Mutating a nanobody against a putative bacterial pterin-4-alpha-carbinolamine dehydratase

The surface covered by the binder ran from a helix near the N terminus of the target, a putative pterin-4-alpha-carbinolamine dehydratase, across a loop and neighbouring strands to its C-terminal end. Structures and binding effects here were a prediction model's presumably reasonable estimates, and none was measured.

Target sequence: MSQLLTDGEIDAALAELPHWHRAGRSLVRTIEAPTFPDAIALVDRVAVVAEEANHHPDIDIRWRKVTFALSTHSAGGITESDPALARRIDEEARHSGP

Starting nanobody: QVQLQESGGGLVQTGGSLRLSCKASGRTLSKSNVAWSRQAPGKQREFVASIYSSEGEIYYSGSVKGRFTVSRDNAKETVYLQMNDLKPEDSAVYYCAAAFLVRSRDLYYDELYWGRGTQVTVSS

The predicted pose of the binder on its target:
């Protein structure tokens, strides 16, 4: 059973995740893709990573904007799994080119 | 090459104020997500505040909320951290980080850049 992170632990994790912020019991990032198909492609890449980690984000897609909200529902808040998935999502959002 | 530069640190008495600045060379900050963090000796670096490019949303850690204010001046391409009612526990090296959206060919991605930090010391 994963333990909830303390506020200090969350702030330490967020210091390394400048794209993310805390919203209540979640870590949140919104990414604006160049096009709607690019937004969907990002979601598809994140889906693979989430399934491998057995930890899944809430995903909201509004045209070109994709919002990922990370929380550990079974624990009722933010656990170490949430910043871990955030790092994986950041990797998928970042590319070196073709 | 993008470099971030913090400035405005220094020595101040308890209850005083300082204003930190974050500027980028080679890129603008007008559309960037910018986050401030700090690290005191012997402690982990911790989140302080951030300002997002999308709708200009601003977030604060619980330890600074109500005392610190983040703002963005697009004309000067600068993000500020106004620190009021400073306490000795606010003494730390303060860092800014910025994410710049880069589009290469048909790919979309972010690049993350970090500053070298500025020292803030709050005396009794």
């Amino acid at each position: 059973m994963s333990q909830l992170l303390t506020d200090g632990e969350i702030d330490a994790a967020l210091a390394e995740l400048p794209h993310w912020h805390r919203a209540g019991r979640s870590l949140v990032r919104t990414i604006e893709a160049p096009t709607f198909p690019d937004a969907i492609a990002l979601v598809d890449r994140v889906a693979v990573v989430a399934e491998e980690a057995n930890h899944h984000p809430d995903i909201d897609i509004r045209w070109r904007k994709v919002t990922f909200a990370l929380s550990t529902h079974s624990a009722g808040g933010i656990t170490e799994s949430d910043p871990a998935l955030a790092r994986r999502i950041d990797e998928e959002a970042r590319h070196s080119g073709p | 090459q993008v470099q971030l530069q913090e400035s405005g640190g220094g020595l101040v008495q308890t209850g005083g104020s300082l204003r930190l600045s974050c500027k980028a060379s080679g890129r603008t900050l007008s559309k960037s997500n910018v986050a401030w963090s700090r690290q005191a000796p012997g402690k982990q670096r911790e989140f302080v505040a951030s300002i997002y490019s999308s709708e200009g949303e601003i977030y604060y850690s619980g330890s600074v909320k109500g005392r610190f204010t983040v703002s963005r001046d697009n004309a000067k391409e600068t993000v500020y951290l106004q620190m009021n009612d400073l306490k000795p526990e606010d003494s730390a090296v303060y860092y800014c980080a910025a994410a710049f959206l880069v589009r290469s060919r048909d790919l979309y991605y972010d690049e993350l850049y970090w500053g070298r930090g500025t020292q803030v010391t709050v005396s009794s």

Numbering is sequential along each chain, not an antibody scheme. The binder's framework lay against target D11 to E16 and P18, its CDR2 against H19 to H21, and its CDR3 against P18, H19, R29, P34, R94 and H95. Each mutant was built from and compared with the parent, the best design so far. Mutated positions always belong to the binder.

The first mutant changed S to D at position 54 in CDR2, and F to Y at 100 and R to V at 103 in CDR3. None had steadily touched the target. The predicted grip loosened, and the mutant was dropped. D54 formed a salt bridge with target K65 and V103 packed on A33 and P34, so added contacts did not explain the result.

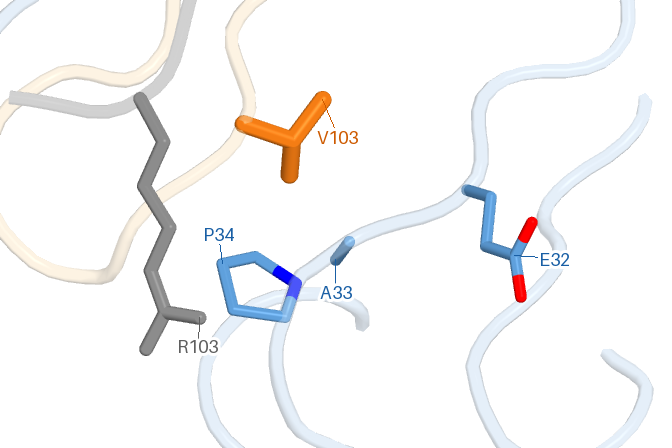
R to V at position 103 near target E32, A33 and P34, with the old side chain gray (overlaid on the new pose), the new one orange and target residues blue. Throughout, dashed lines are the polar contacts of just the one model drawn; the discussion ignores those that don't recur across predictions.

Next came R to L at position 103, L to S at 107 and Y to F at 108. R103 had no stable partner, L107 grazed the target's tail, and Y108 rested on P34. Carrying these, the binder formed a weaker predicted interaction than the parent. L103 met target P34, S107 met S96, and F108 spread over I31, A33, P34 and D38. Binder Y52 lost its hydrogen bond to the W20 backbone, but no single cause stood out.

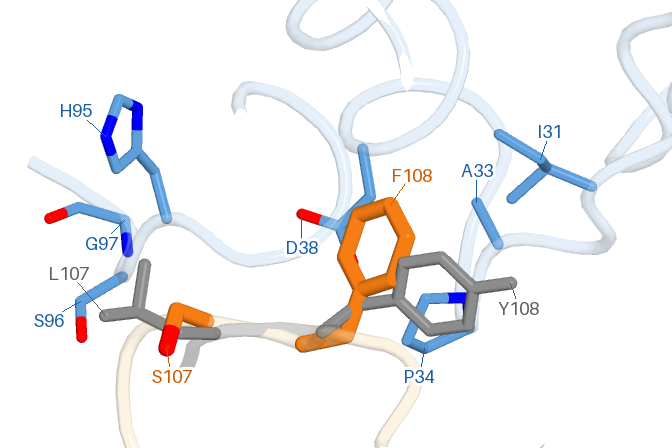
Y to F at position 108 and L to S at 107, near target I31, P34, D38 and S96.

F to Y at position 100, which had no lasting contact, was then tried alone. Per the model, binding moved downward. Y100 found no partner either. Binder Y52 lost its bond to the target H21 backbone while other residues gained contacts with H19, suggesting an indirect effect.

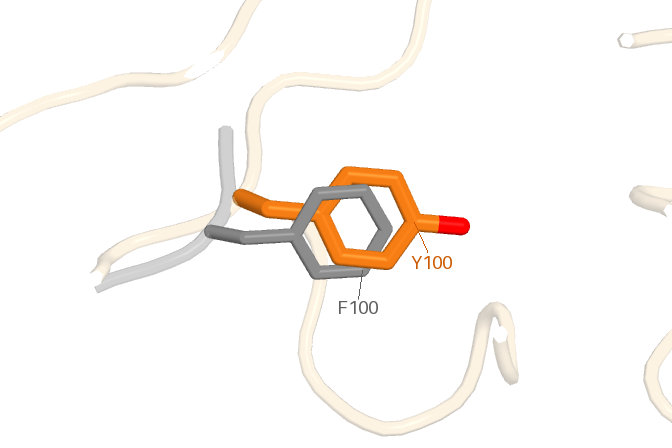
F to Y at position 100, with no target residue close enough to draw.

Another mutant had Y to H at position 52, Y to N at 109 and E to D at 111. Y52 had hydrogen-bonded along target H19 to H21, Y109 lay on R94 and H95, and E111 paired with R94. Given these, the model expected essentially unaltered binding, and the parent stayed. The pose shifted: H52 bonded to the target P18 backbone, N109 lost contact and D111 kept its salt bridge. Binder E55 gained a bridge to K65 as D110 lost one to R29, perhaps an even trade.

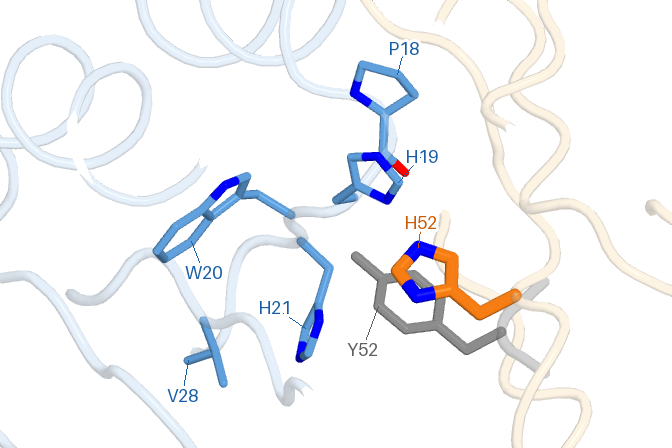
Y to H at position 52, beside target P18 to H21.

Y to R at position 59, Y to E at 108 and Y to K at 109 replaced rings touching target H21, P34 and R94 with H95, respectively. The predicted grip loosened greatly. The model could not place the binder reliably, possibly because flexible charged chains could not replace the aromatic packing.

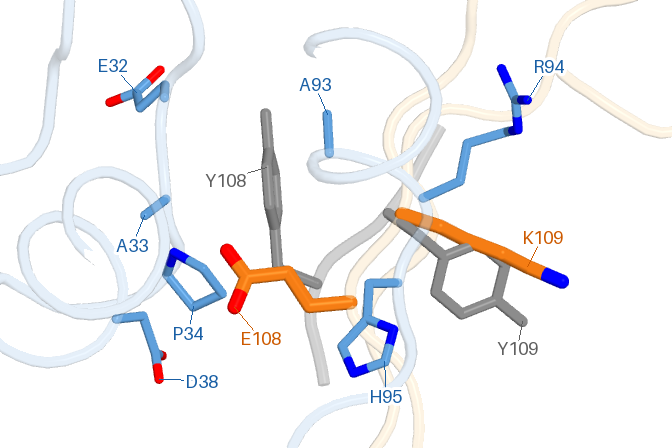
Y to E at position 108 and Y to K at 109, with target P34, R94 and H95.

Y to N at position 52, Y to E at 59 and Y to S at 109 altered both tyrosines on target H21 and the one on R94 and H95. This binder's predicted interaction was far weaker than the parent's. No trustworthy pose emerged, perhaps because the smaller polar residues covered too little surface.

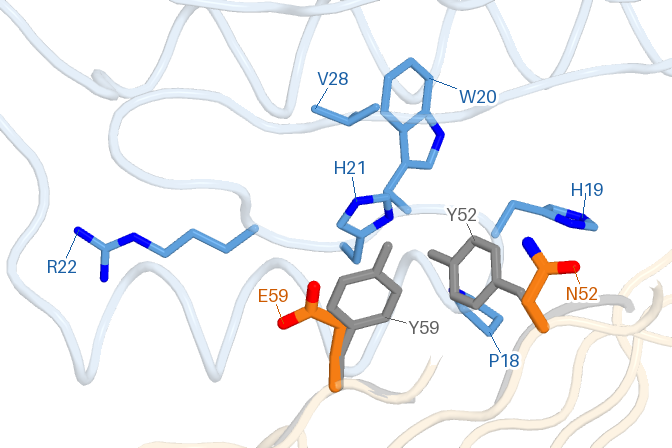
Y to N at position 52 and Y to E at 59, overlaid on the earlier pose near target H19 to H21.

L to D at position 101, Y to W at 108 and L to I at 112 followed. L101 had been unengaged, Y108 touched target P34 and L112 touched P18. Modelled binding moved upward, and this became the parent. D101 formed a salt bridge with target R29, W108 reached A33, D38, S96 and G97, and I112 covered P18 and H19. Charge pairing and broader packing plausibly helped, though their shares were not separable.

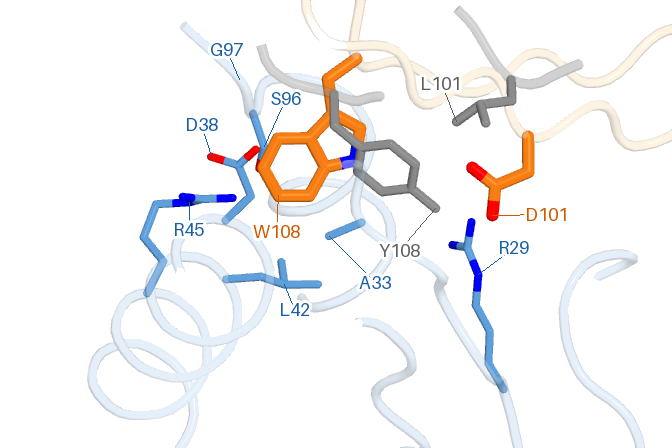
Y to W at position 108 and L to D at 101, with target R29, A33, D38, S96 and G97.

The next mutations were A to L at position 97, D to Y at 101 and S to T at 104. A97 had skimmed target P18, D101 paired with R29, and S104 brushed P34. The model expected sharply diminished binding. Y101 bonded to target H19 in place of the salt bridge. L97 packed on P18 while binder A99 and W114 came off it, suggesting crowding, and T104 still only brushed P34.

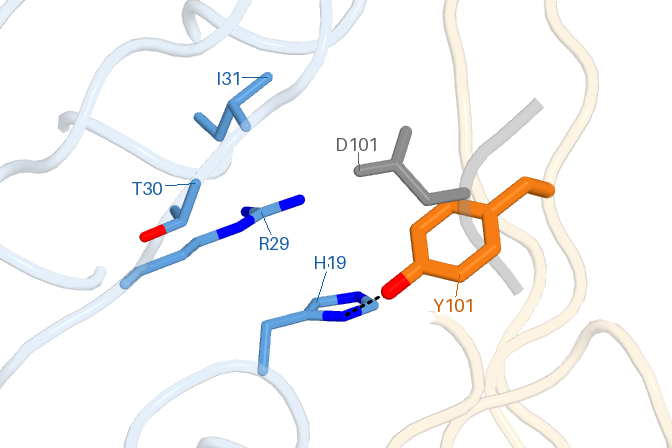
D to Y at position 101, near target H19 and R29.

R to A at position 103, W to Y at 108 and I to T at 112 came together. R103 now bonded to the target A93 backbone, despite lying near the like-charged R29. W108 packed between A33 and the tail, and I112 on P18 and H19. The predicted grip slackened considerably. A103 lost contact, Y108 only grazed the target and T112 kept just P18, so thinner packing overall was the likely cause.

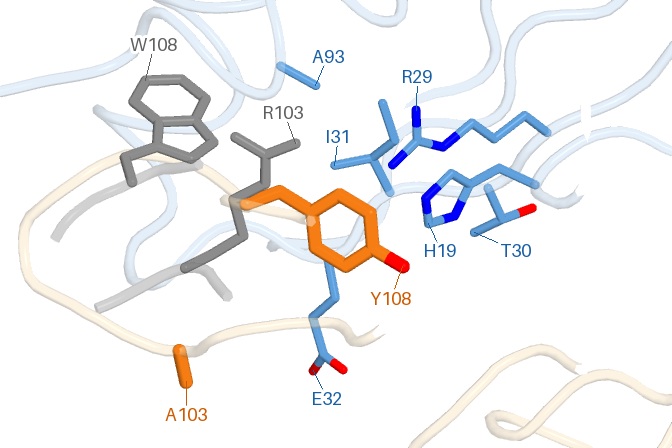
W to Y at position 108 and R to A at 103, old binder overlaid, near target R29, I31 and A93.

S to T at position 104, at the edge of target P34, was tried alone. The predicted interaction was stronger, and the mutant became the parent. Contacts did not explain this, since T104 hardly touched P34 either. Its branched side chain may have steadied the loop.

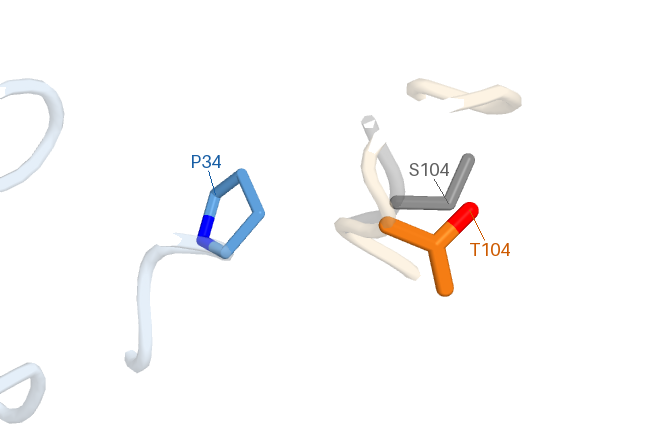
S to T at position 104, beside target P34.

W to L at position 108 replaced a ring now lying on target P34, S96, G97 and P98. Per the model, binding fell steeply. L108 held no contact, and binder R103 stopped packing on target I31 and A93. The ring had apparently supported its neighbour too.

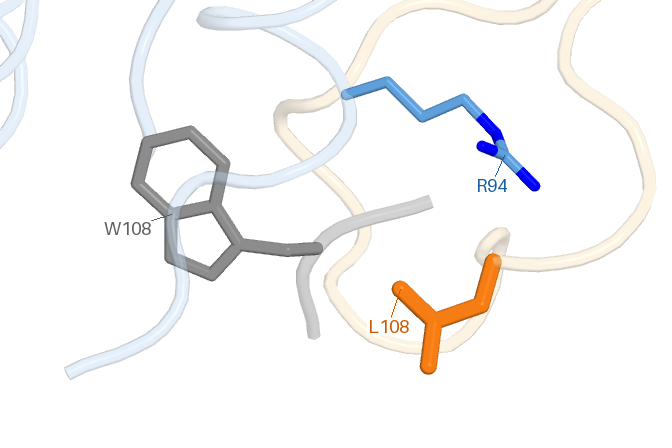
W to L at position 108, old binder overlaid, with target R94.

Then came R to P at position 103, R to G at 105 and W to F at 108. R103 had engaged target I31 and A93, R105 skirted P34, T35 and P98, and W108 covered P34 and the tail. Expected binding was much diminished. P103 and G105 scarcely reached the target, and F108 moved to I31, A33, L42 and A93. Losing the A93 backbone bond and the tail packing probably contributed.

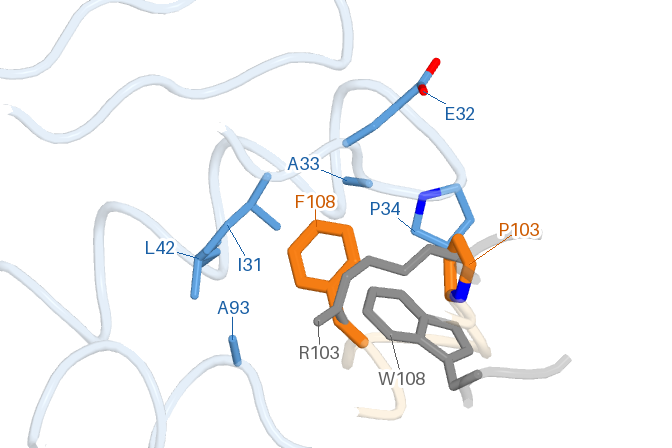
W to F at position 108 and R to P at 103, old binder overlaid, near target I31, A33, L42 and A93.

Another mutant combined Y to P at position 59, F to I at 100 and D to E at 110. Y59 had bonded to target H21, F100 grazed H19, and D110 engaged H19, R29 and R94. The modelled grip loosened markedly. P59 packed on H21 without a hydrogen bond, and I100 made no contact. E110 kept H19 and R29, but binder D101 lost its bridge to R29, possibly displaced by the longer acid.

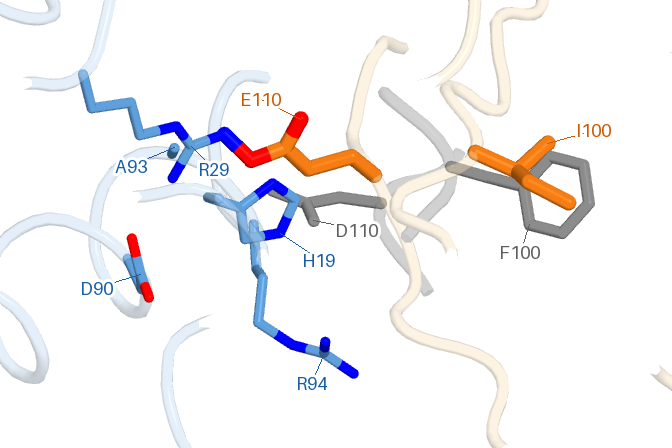
D to E at position 110 and F to I at 100, near target H19, R29 and R94.

E to K at position 55, Y to M at 59 and W to L at 108 changed residues that grazed target K65, bonded to H21 and covered the tail, respectively. The predicted interaction was far weaker than the parent's. K55 and L108 had no steady partners, and M59 only packed on H21. The leucine, already costly alone, may have been enough to explain this.

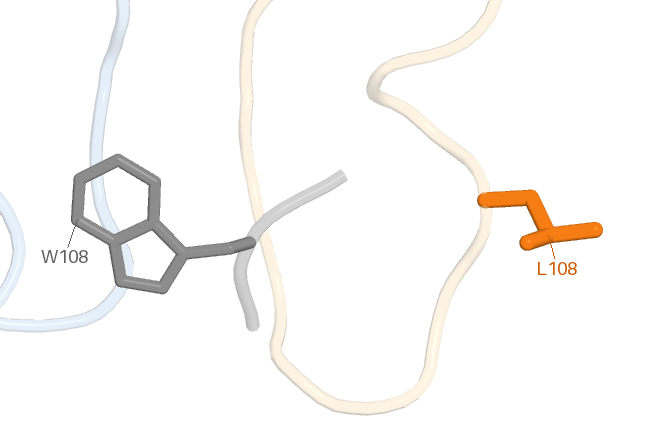
W to L at position 108, old binder overlaid, with no target residue close enough to draw.

W to F at position 108 was then made alone, at the contact with target P34 and S96 to P98. Modelled binding moved far downward. F108 lost steady contact, and binder R103 let go of target I31 and A93. An aromatic ring by itself seemed insufficient.

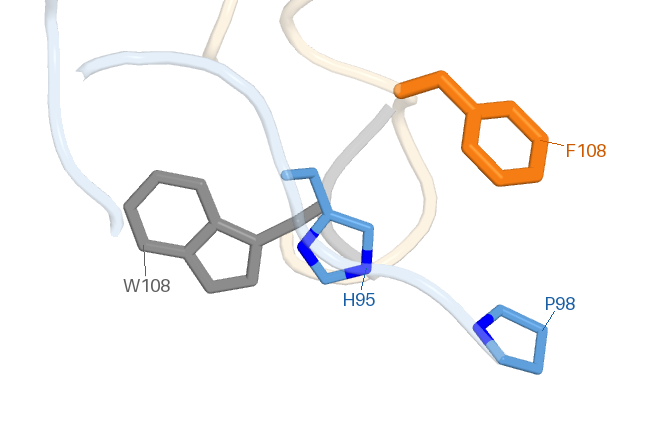
W to F at position 108, old binder overlaid, with target H95 and P98.

Y to F at position 52, F to Y at 100 and W to Y at 108 came next. Y52 had bonded to target H19 and H21, F100 grazed H19, and W108 lay on P34 and the tail. The model expected improved binding, and this became the parent. F52 packed on both histidines without hydrogen bonds, and Y100 remained marginal. Y108 packed on target S96 to P98, bonding to S96 and the backbones of A93 and S96. Its hydroxyl plausibly supplied what phenylalanine lacked, but the mutation was not isolated. Tyrosine had made no such bonds at the start or alongside A103 and T112, so its surroundings probably mattered.

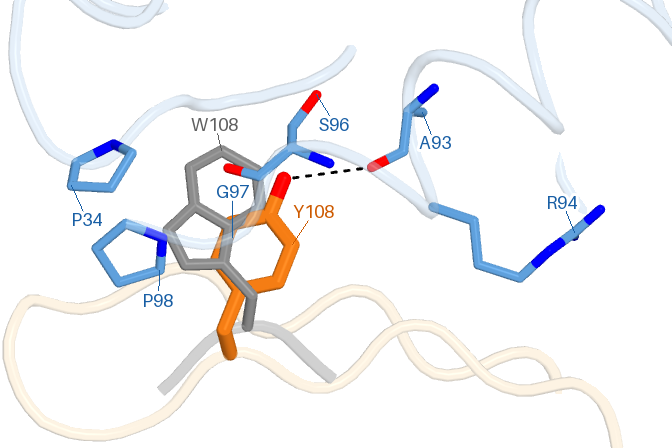
W to Y at position 108, among target P34, A93, R94 and S96 to P98.

A to L at position 99, Y to L at 100 and D to N at 110 followed. A99 had sat on target P18 and H19, Y100 brushed H19, and D110 engaged H19, R29 and R94. The predicted grip loosened drastically, and the parent stayed. With no dependable pose, crowding at 99 and lost charge at 110 were only conjectures.

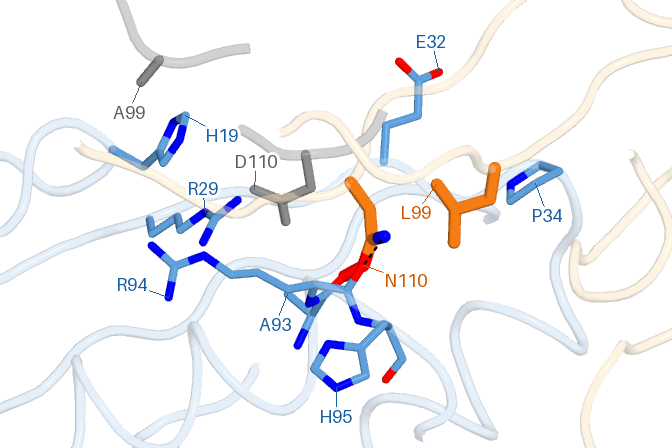
D to N at position 110 and A to L at 99, with target H19, R29 and R94.

The best design carried F52, Y100, D101, T104 and I112, with position 108 back at tyrosine. It had a confidently modelled interface and far better predicted binding than the start.

Final nanobody: QVQLQESGGGLVQTGGSLRLSCKASGRTLSKSNVAWSRQAPGKQREFVASIFSSEGEIYYSGSVKGRFTVSRDNAKETVYLQMNDLKPEDSAVYYCAAAYDVRTRDLYYDEIYWGRGTQVTVSS

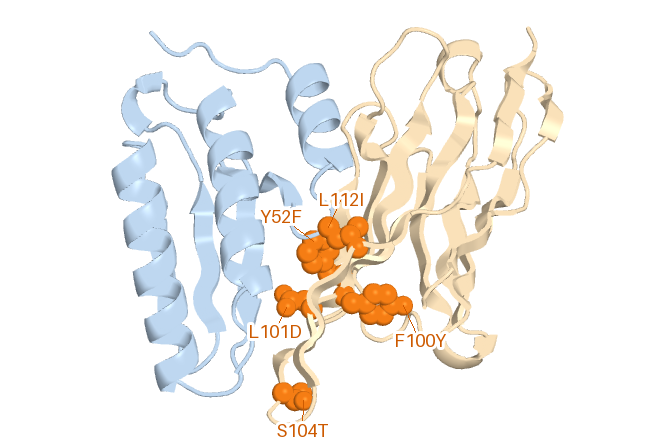
The final complex, with the target pale blue, the binder pale orange and side chains differing from the start as orange spheres.

Overall, the predictions favored aspartates at binder 101 and 110 facing target R29, and aromatic rings at 52 and 59 around H19 and H21, with a hydroxyl dispensable at 52. Target P18 and H19 suited compact nonpolar residues, A99 and I112, with W114 also on P18. The target's C-terminal end favored a large ring able to hydrogen-bond at 108, tyrosine or tryptophan depending on context, together with R103 reaching the A93 backbone. Threonine was preferred to serine at 104. Framework positions 44 to 47 held the target's N-terminal helix but were never varied. The clearest things to avoid were leucine or phenylalanine in place of tryptophan at 108. Evidence from combined mutations also argued against added bulk at 97 or 99, altered acids at 101 or 110, and stripping several interface tyrosines at once.